Q: The target is 7,8-dihydroneopterin aldolase from Verrucomicrobiota.

Target sequence: MSDRIHIRGLRLVTRIGVPDEERVLPQSVSVDVSISLSRSFKGFDDRIEHTIDYFQVSQKLREVAARGERRLIETLAEDLAAVVVAFDGVCAVTLEVKKFILADCDHVSVEITRARERG

Starting minibinder: SKSEVQLQLIEKVRQLIAEVEKMSKKDDVVAAIEKYKQQVAAIAEGATDEDDADMAAEVYENMLRINREVRDNPGWTKENVLLQLRLILGRLQ

Structure prediction before any mutation:
């Protein structure tokens, strides 16, 4: 069992879509992130350098989403997960990318879970 | 209250609905949607507020989807196009 940090409803701006015309304008997507830590909060001693800096995580995710273009939200999800698991102290991440493009439903989404490899 | 961008989007969707209601030919419907889609793209590009830009981009993407359906589906109907446009309008209001 591991302690977790949650970032819910993180808005990212990205150019995404299979047809070229879908990528003409930046689109807003929403991401829920659950970060599983390799060690307990108890050892942090109220020191910021001992935790995962969720502001830095959020900023890195915004940078990755904004870079370039992608066709599939699955590809975006993989790129985002790779960023999170690369942070020191992270053993796994679960994230869900939500895209709001249908008039008759809230969103479509993909959810993935990735563990730190060789870690 | 609604922002100026939101009011512009509502007006563009209403104008498109009014034009499509007068049409019977597929090519005319495709051209009309394309015209208004480009006007919505310009609204999106000019928006300074993030929420306004997101709203305009969503309208643009929906118009794009509707126009692709008309072009690619031999079973398209004007009635379905109007239904989809009215759903967009309802979300804006």
């Amino acid at each position: 069992m591991s302690d977790r940090i949650h970032i819910r409803g993180l808005r990212l701006v990205t150019r995404i879509g299979v047809p070229d015309e879908e990528r003409v304008l930046p689109q807003s997507v929403s991401v829920d992130v659950s970060i599983s830590l390799s060690r307990s909060f108890k050892g942090f001693d109220d020191r910021i350098e001992h935790t995962i800096d969720y502001f830095q995580v959020s900023q890195k995710l915004r940078e990755v989403a904004a870079r370039g273009e992608r066709r599939l939200i699955e590809t975006l999800a993989e790129d985002l997960a790779a960023v999170v698991v690369a942070f020191d102290g992270v053993c796994a991440v679960t994230l869900e990318v939500k895209k709001f493009i249908l008039a008759d439903c809230d969103h479509v989404s993909v959810e993935i879970t990735r563990a730190r490899e060789r870690g | 209250s609604k922002s100026e961008v939101q009011l512009q989007l509502i007006e563009k969707v209403r104008q498109l609905i009014a034009e499509v209601e007068k049409m019977s030919k597929k090519d005319d419907v495709v051209a009309a949607i394309e015209k208004y889609k480009q006007q919505v793209a310009a609204i999106a590009e000019g928006a300074t507020d993030e929420d306004d830009a997101d709203m305009a981009a969503e309208v643009y993407e929906n118009m794009l989807r509707i126009n692709r359906e008309v072009r690619d589906n031999p079973g398209w109907t004007k009635e379905n196009v109007l239904l989809q446009l009215r759903l967009i309008l309802g979300r804006l209001q």

A: All structures and binding effects here are computational predictions, not experimental measurements.

Q: What do the binder replacements A41->F and R91->I do?

A: The design ranks worse than the start, which remains the parent. In the parent, A41 grazes target L25 and R91 hydrogen-bonds to the backbone of target L102. Isoleucine's side chain cannot make that bond, but without a reliable pose neither replacement can be singled out.

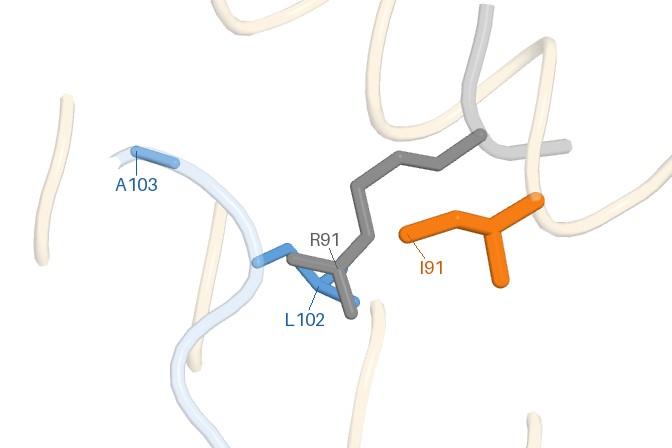
R91->I near target L102 and A103, with the old side chain gray, the new one orange and target residues blue. Here and below, any dashes link polar atoms that lie close in one sampled model; the description keeps to bonds found in a majority of the models.

Q: What about Y60->N with R91->V?

A: A weaker binder is expected. Y60 lies against target L25 and hydrogen-bonds to target E21's backbone. Removing both it and R91 may cost two backbone anchors, though the new pose is uncertain.

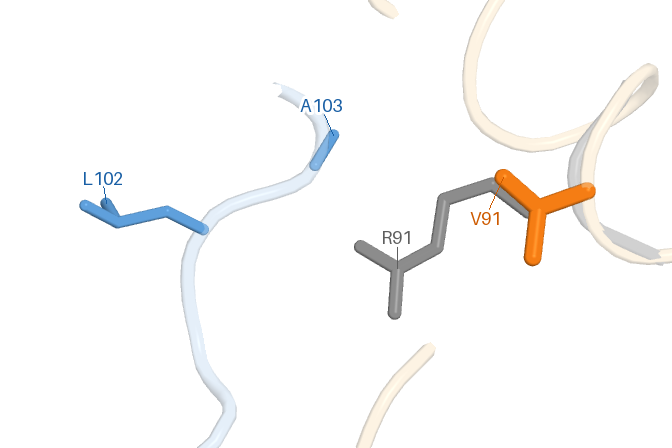
R91->V, overlaid on the parent's pose, near target L102 and A103.

Q: And D54->A with L64->F?

A: The pair is predicted to be damaging. D54 only brushes target S28, while L64 rests against target E21 and E22. A ring may be too bulky there, but this design cannot be placed confidently.

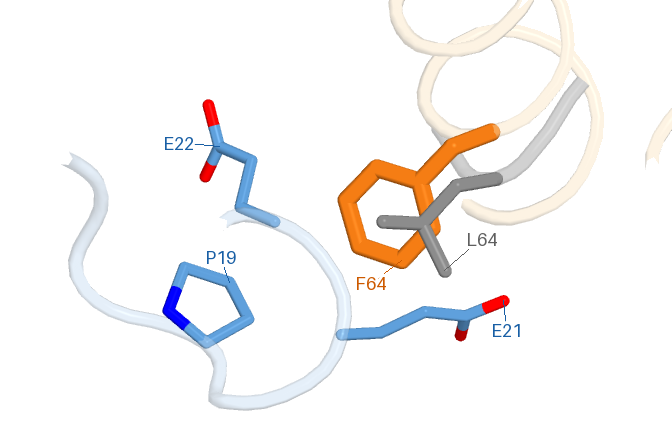
L64->F near target P19, E21 and E22.

Q: How do E50->K and E58->P fare?

A: They rank worse. The original glutamates just reach target V13 and F100, respectively. Proline could disrupt the binder's third helix and the charge reversal could matter too, but no dependable pose settles it.

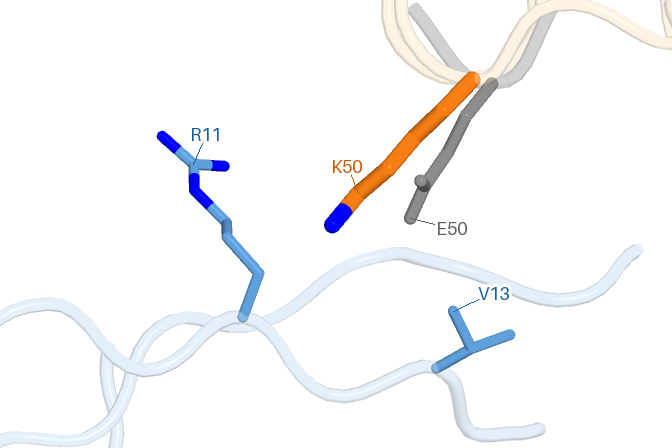
E50->K, overlaid on the parent's pose, near target R11 and V13.

Q: What does L64->I do alone?

A: It is predicted to be tolerated, ranking about level, so the parent stays. Isoleucine keeps leucine's packing against target E21 and E22, suggesting that a similarly sized aliphatic side chain suffices.

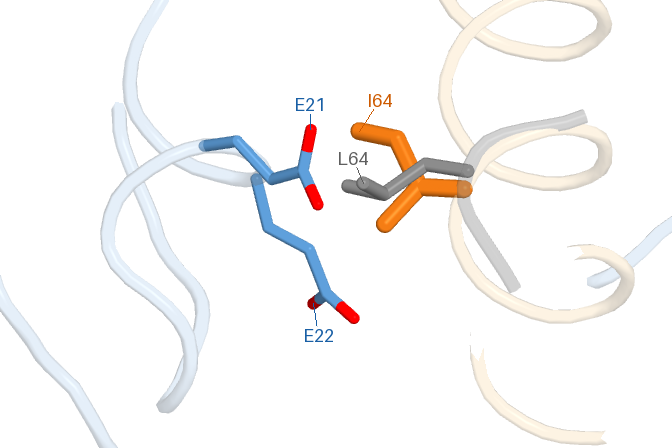
L64->I near target E21 and E22.

Q: And E45->F with L64->Y?

A: This design ranks worse, and its pose is unresolved. In the parent, E45 skims target L25. Tyrosine may crowd target E21 and E22 where leucine fits, although its effect is not isolated.

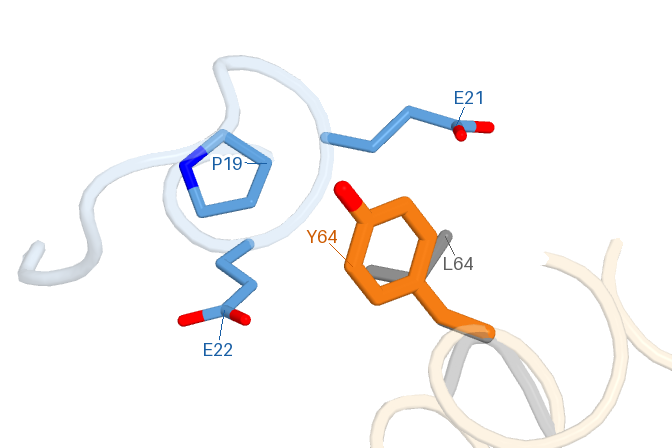
L64->Y, overlaid on the parent's pose, near target P19, E21 and E22.

Q: What happens with D54->L and E58->R?

A: The design ranks far better and becomes the parent. Both acidic residues on helix 3 make only marginal contact, whereas L54 packs against target R11, V13, Q27 and S28, and R58 lies against target F100. Binder N62 gains a hydrogen bond to target F100's backbone and contact with target A103, while binder R65 meets target I101. Leucine probably suits the nonpolar parts of the target's strands, and arginine the aromatic ring, but the credit belongs to the pair.

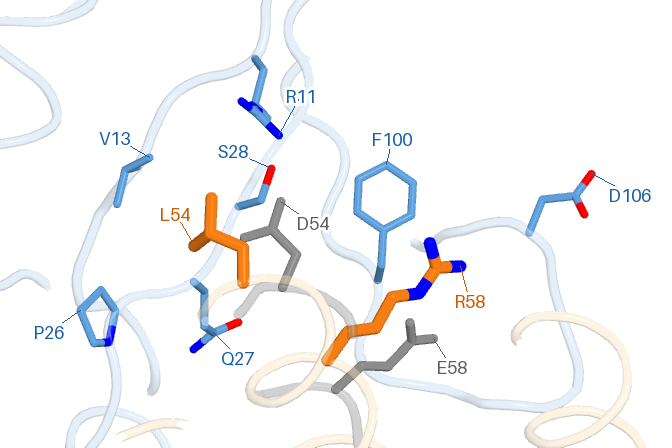
D54->L and E58->R near target R11, V13, Q27, S28 and F100.

Q: What about E61->V?

A: It is predicted to be advantageous and is carried forward. E61 hydrogen-bonds to target Q27 but puts a negative charge beside target E22. Valine gives up the bond while still packing against target Q27 and I101, so relief from repulsion plausibly outweighs the loss.

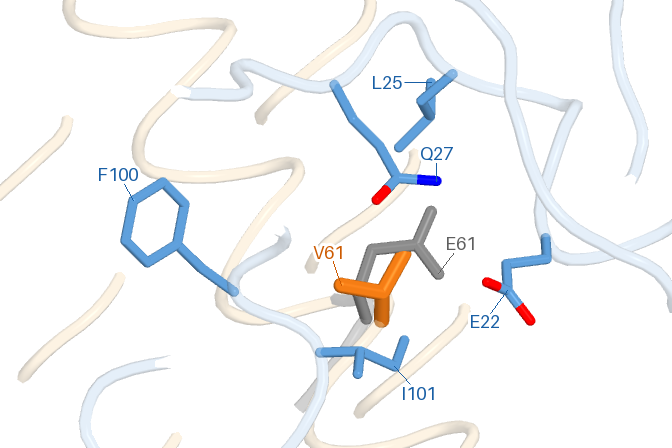
E61->V near target E22, Q27 and I101.

Q: And D51->L with N62->H?

A: These are expected to give a weaker binder. Leucine loses D51's salt bridge to target R11. Histidine touches target I101, L102 and A103 but lacks N62's hydrogen bonds to the backbone of target F100 and I101. The packing apparently cannot make up for the lost polar interactions.

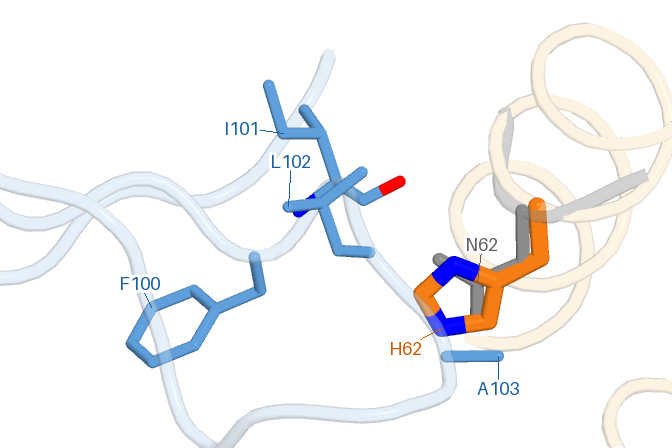
N62->H near target F100, I101, L102 and A103.

Q: How does V61->I compare?

A: It ranks worse. Isoleucine retains the contacts with target Q27 and I101 and also reaches target E22, but binder N62 loses its bond to target F100. The extra bulk may nudge the helix out of place.

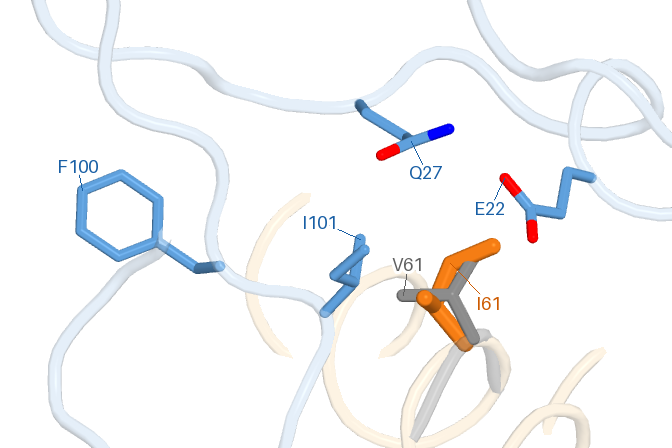
V61->I near target E22, Q27, F100 and I101.

Q: What do K25->E and R65->S do?

A: The ranking hardly moves, and the parent stays. Binder position 25, in a loop, has no persistent target contact either way. Serine touches target I101 as arginine does, suggesting that position 65 needs no positive charge.

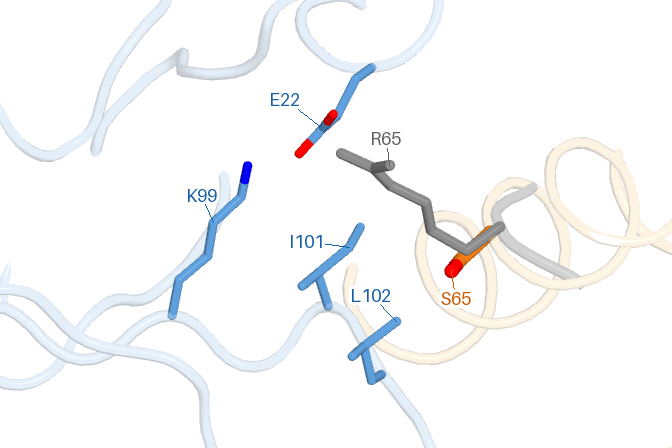
R65->S near target E22, K99, I101 and L102.

Q: And A41->I with L64->K?

A: This design ranks far worse. Lysine might seem suited to target E21 and E22, but it may sacrifice leucine's packing there, while isoleucine adds branching near target L25. With no trustworthy pose, the cause remains open.

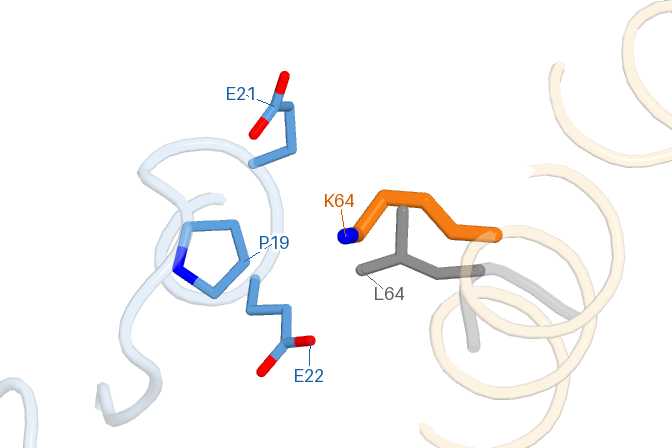
L64->K near target P19, E21 and E22.

Q: What about L87->E?

A: It is predicted to be tolerated, with no clear gain, and is not kept. Leucine rests against target D104, whereas glutamate only grazes target A103 and D104. Binder Q84 picks up contact with target D104, perhaps compensating.

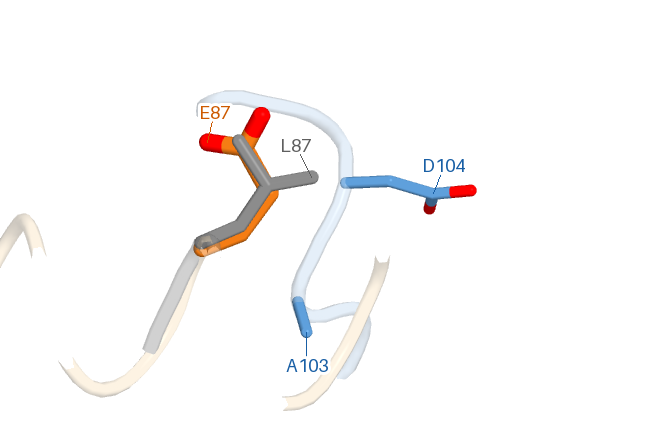
L87->E near target A103 and D104.

Q: How do D51->N and R68->A fare?

A: They rank about the same, leaving the parent unchanged. Asparagine trades the salt bridge with target R11 for a hydrogen bond, which may be enough. Alanine loses R68's contact with target P19, seemingly at little cost.

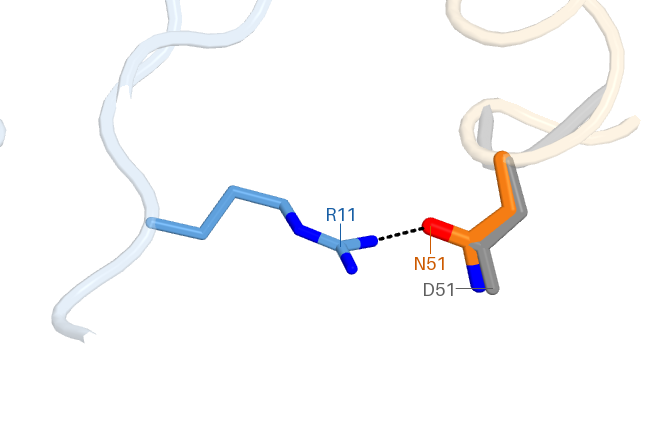
D51->N near target R11.

Q: And E50->D with R91->E?

A: A far weaker binder is expected. The shorter aspartate loses E50's salt bridge to target R11. Glutamate cannot donate the hydrogen bond that R91 makes to target A103's backbone in this parent, and merely brushes target L102. Binder N62's bond to target F100 also goes, so several anchors may be failing together.

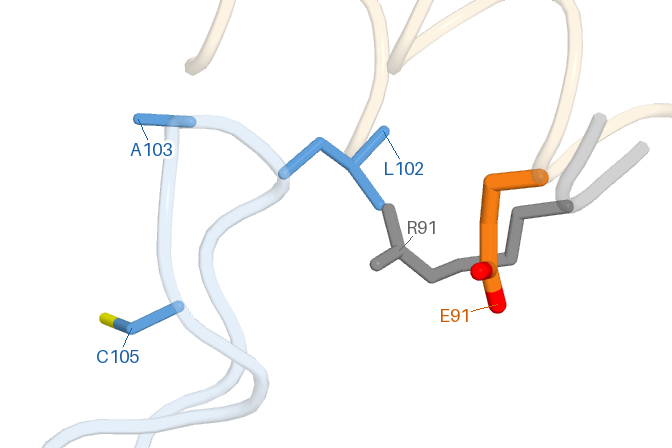
R91->E near target L102, A103 and C105.

Q: What happens with E34->Q and L54->I?

A: Together they are predicted to be damaging. Glutamine removes a like charge near target E21, but isoleucine keeps only target R11 and S28, losing V13 and Q27. Poorer coverage of those strands is a plausible cause, though not an isolated one.

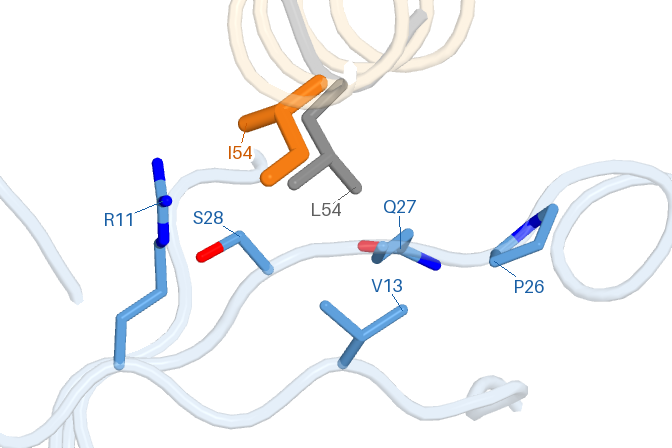
L54->I near target R11, V13, Q27 and S28.

Q: What about A41->R with R65->E?

A: The design is expected to be a stronger binder and becomes the parent. Where alanine scarcely reaches target L25, R41 packs against both V24 and L25, and binder Y60 also gains target V24. E65 keeps target I101 and adds L102. Broader packing at either site could explain the gain.

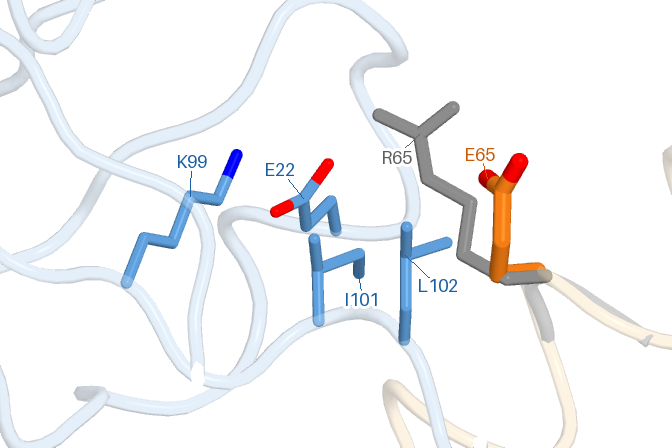
R65->E near target E22, K99, I101 and L102.

Q: Which design is best overall?

A: That one, which ranks far better than the start and has a confidently predicted interface. It carries A41->R, D54->L, E58->R, E61->V and R65->E.

Its sequence: SKSEVQLQLIEKVRQLIAEVEKMSKKDDVVAAIEKYKQQVRAIAEGATDEDDALMAARVYVNMLEINREVRDNPGWTKENVLLQLRLILGRLQ

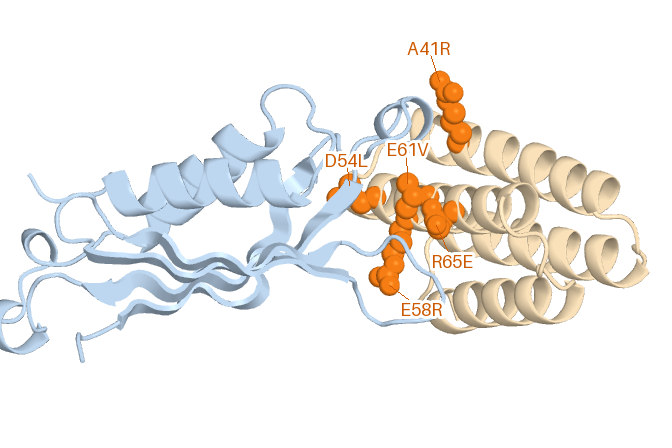
The final complex, with the target pale blue, the binder pale orange and side chains that differ from the start as orange spheres.

Q: What does this target want from a binder?

A: The predictions favor an interface centered on binder helix 3: leucine at 54 across the target's strands, arginine at 58 against target F100, and a compact, uncharged valine at 61 against target Q27 and I101. At 64, leucine or isoleucine fits against target E21 and E22. Binder R41 and Y60 cover target V24 and L25, while E65, favored together with R41, meets target I101 and L102.

They also favor keeping the polar anchors: binder E50 and either aspartate or asparagine at 51 for target R11, and the hydrogen-bond donors N62 and R91 for the backbone of the target loop from F100 to C105. Binder positions 25, 68 and 87 appear more forgiving.

They argue against glutamate or isoleucine at 61. Aromatics or lysine at 64, isoleucine at 54, proline at 58, and loss of Y60 or the polar anchors also look unfavorable, although that evidence comes entirely from paired replacements.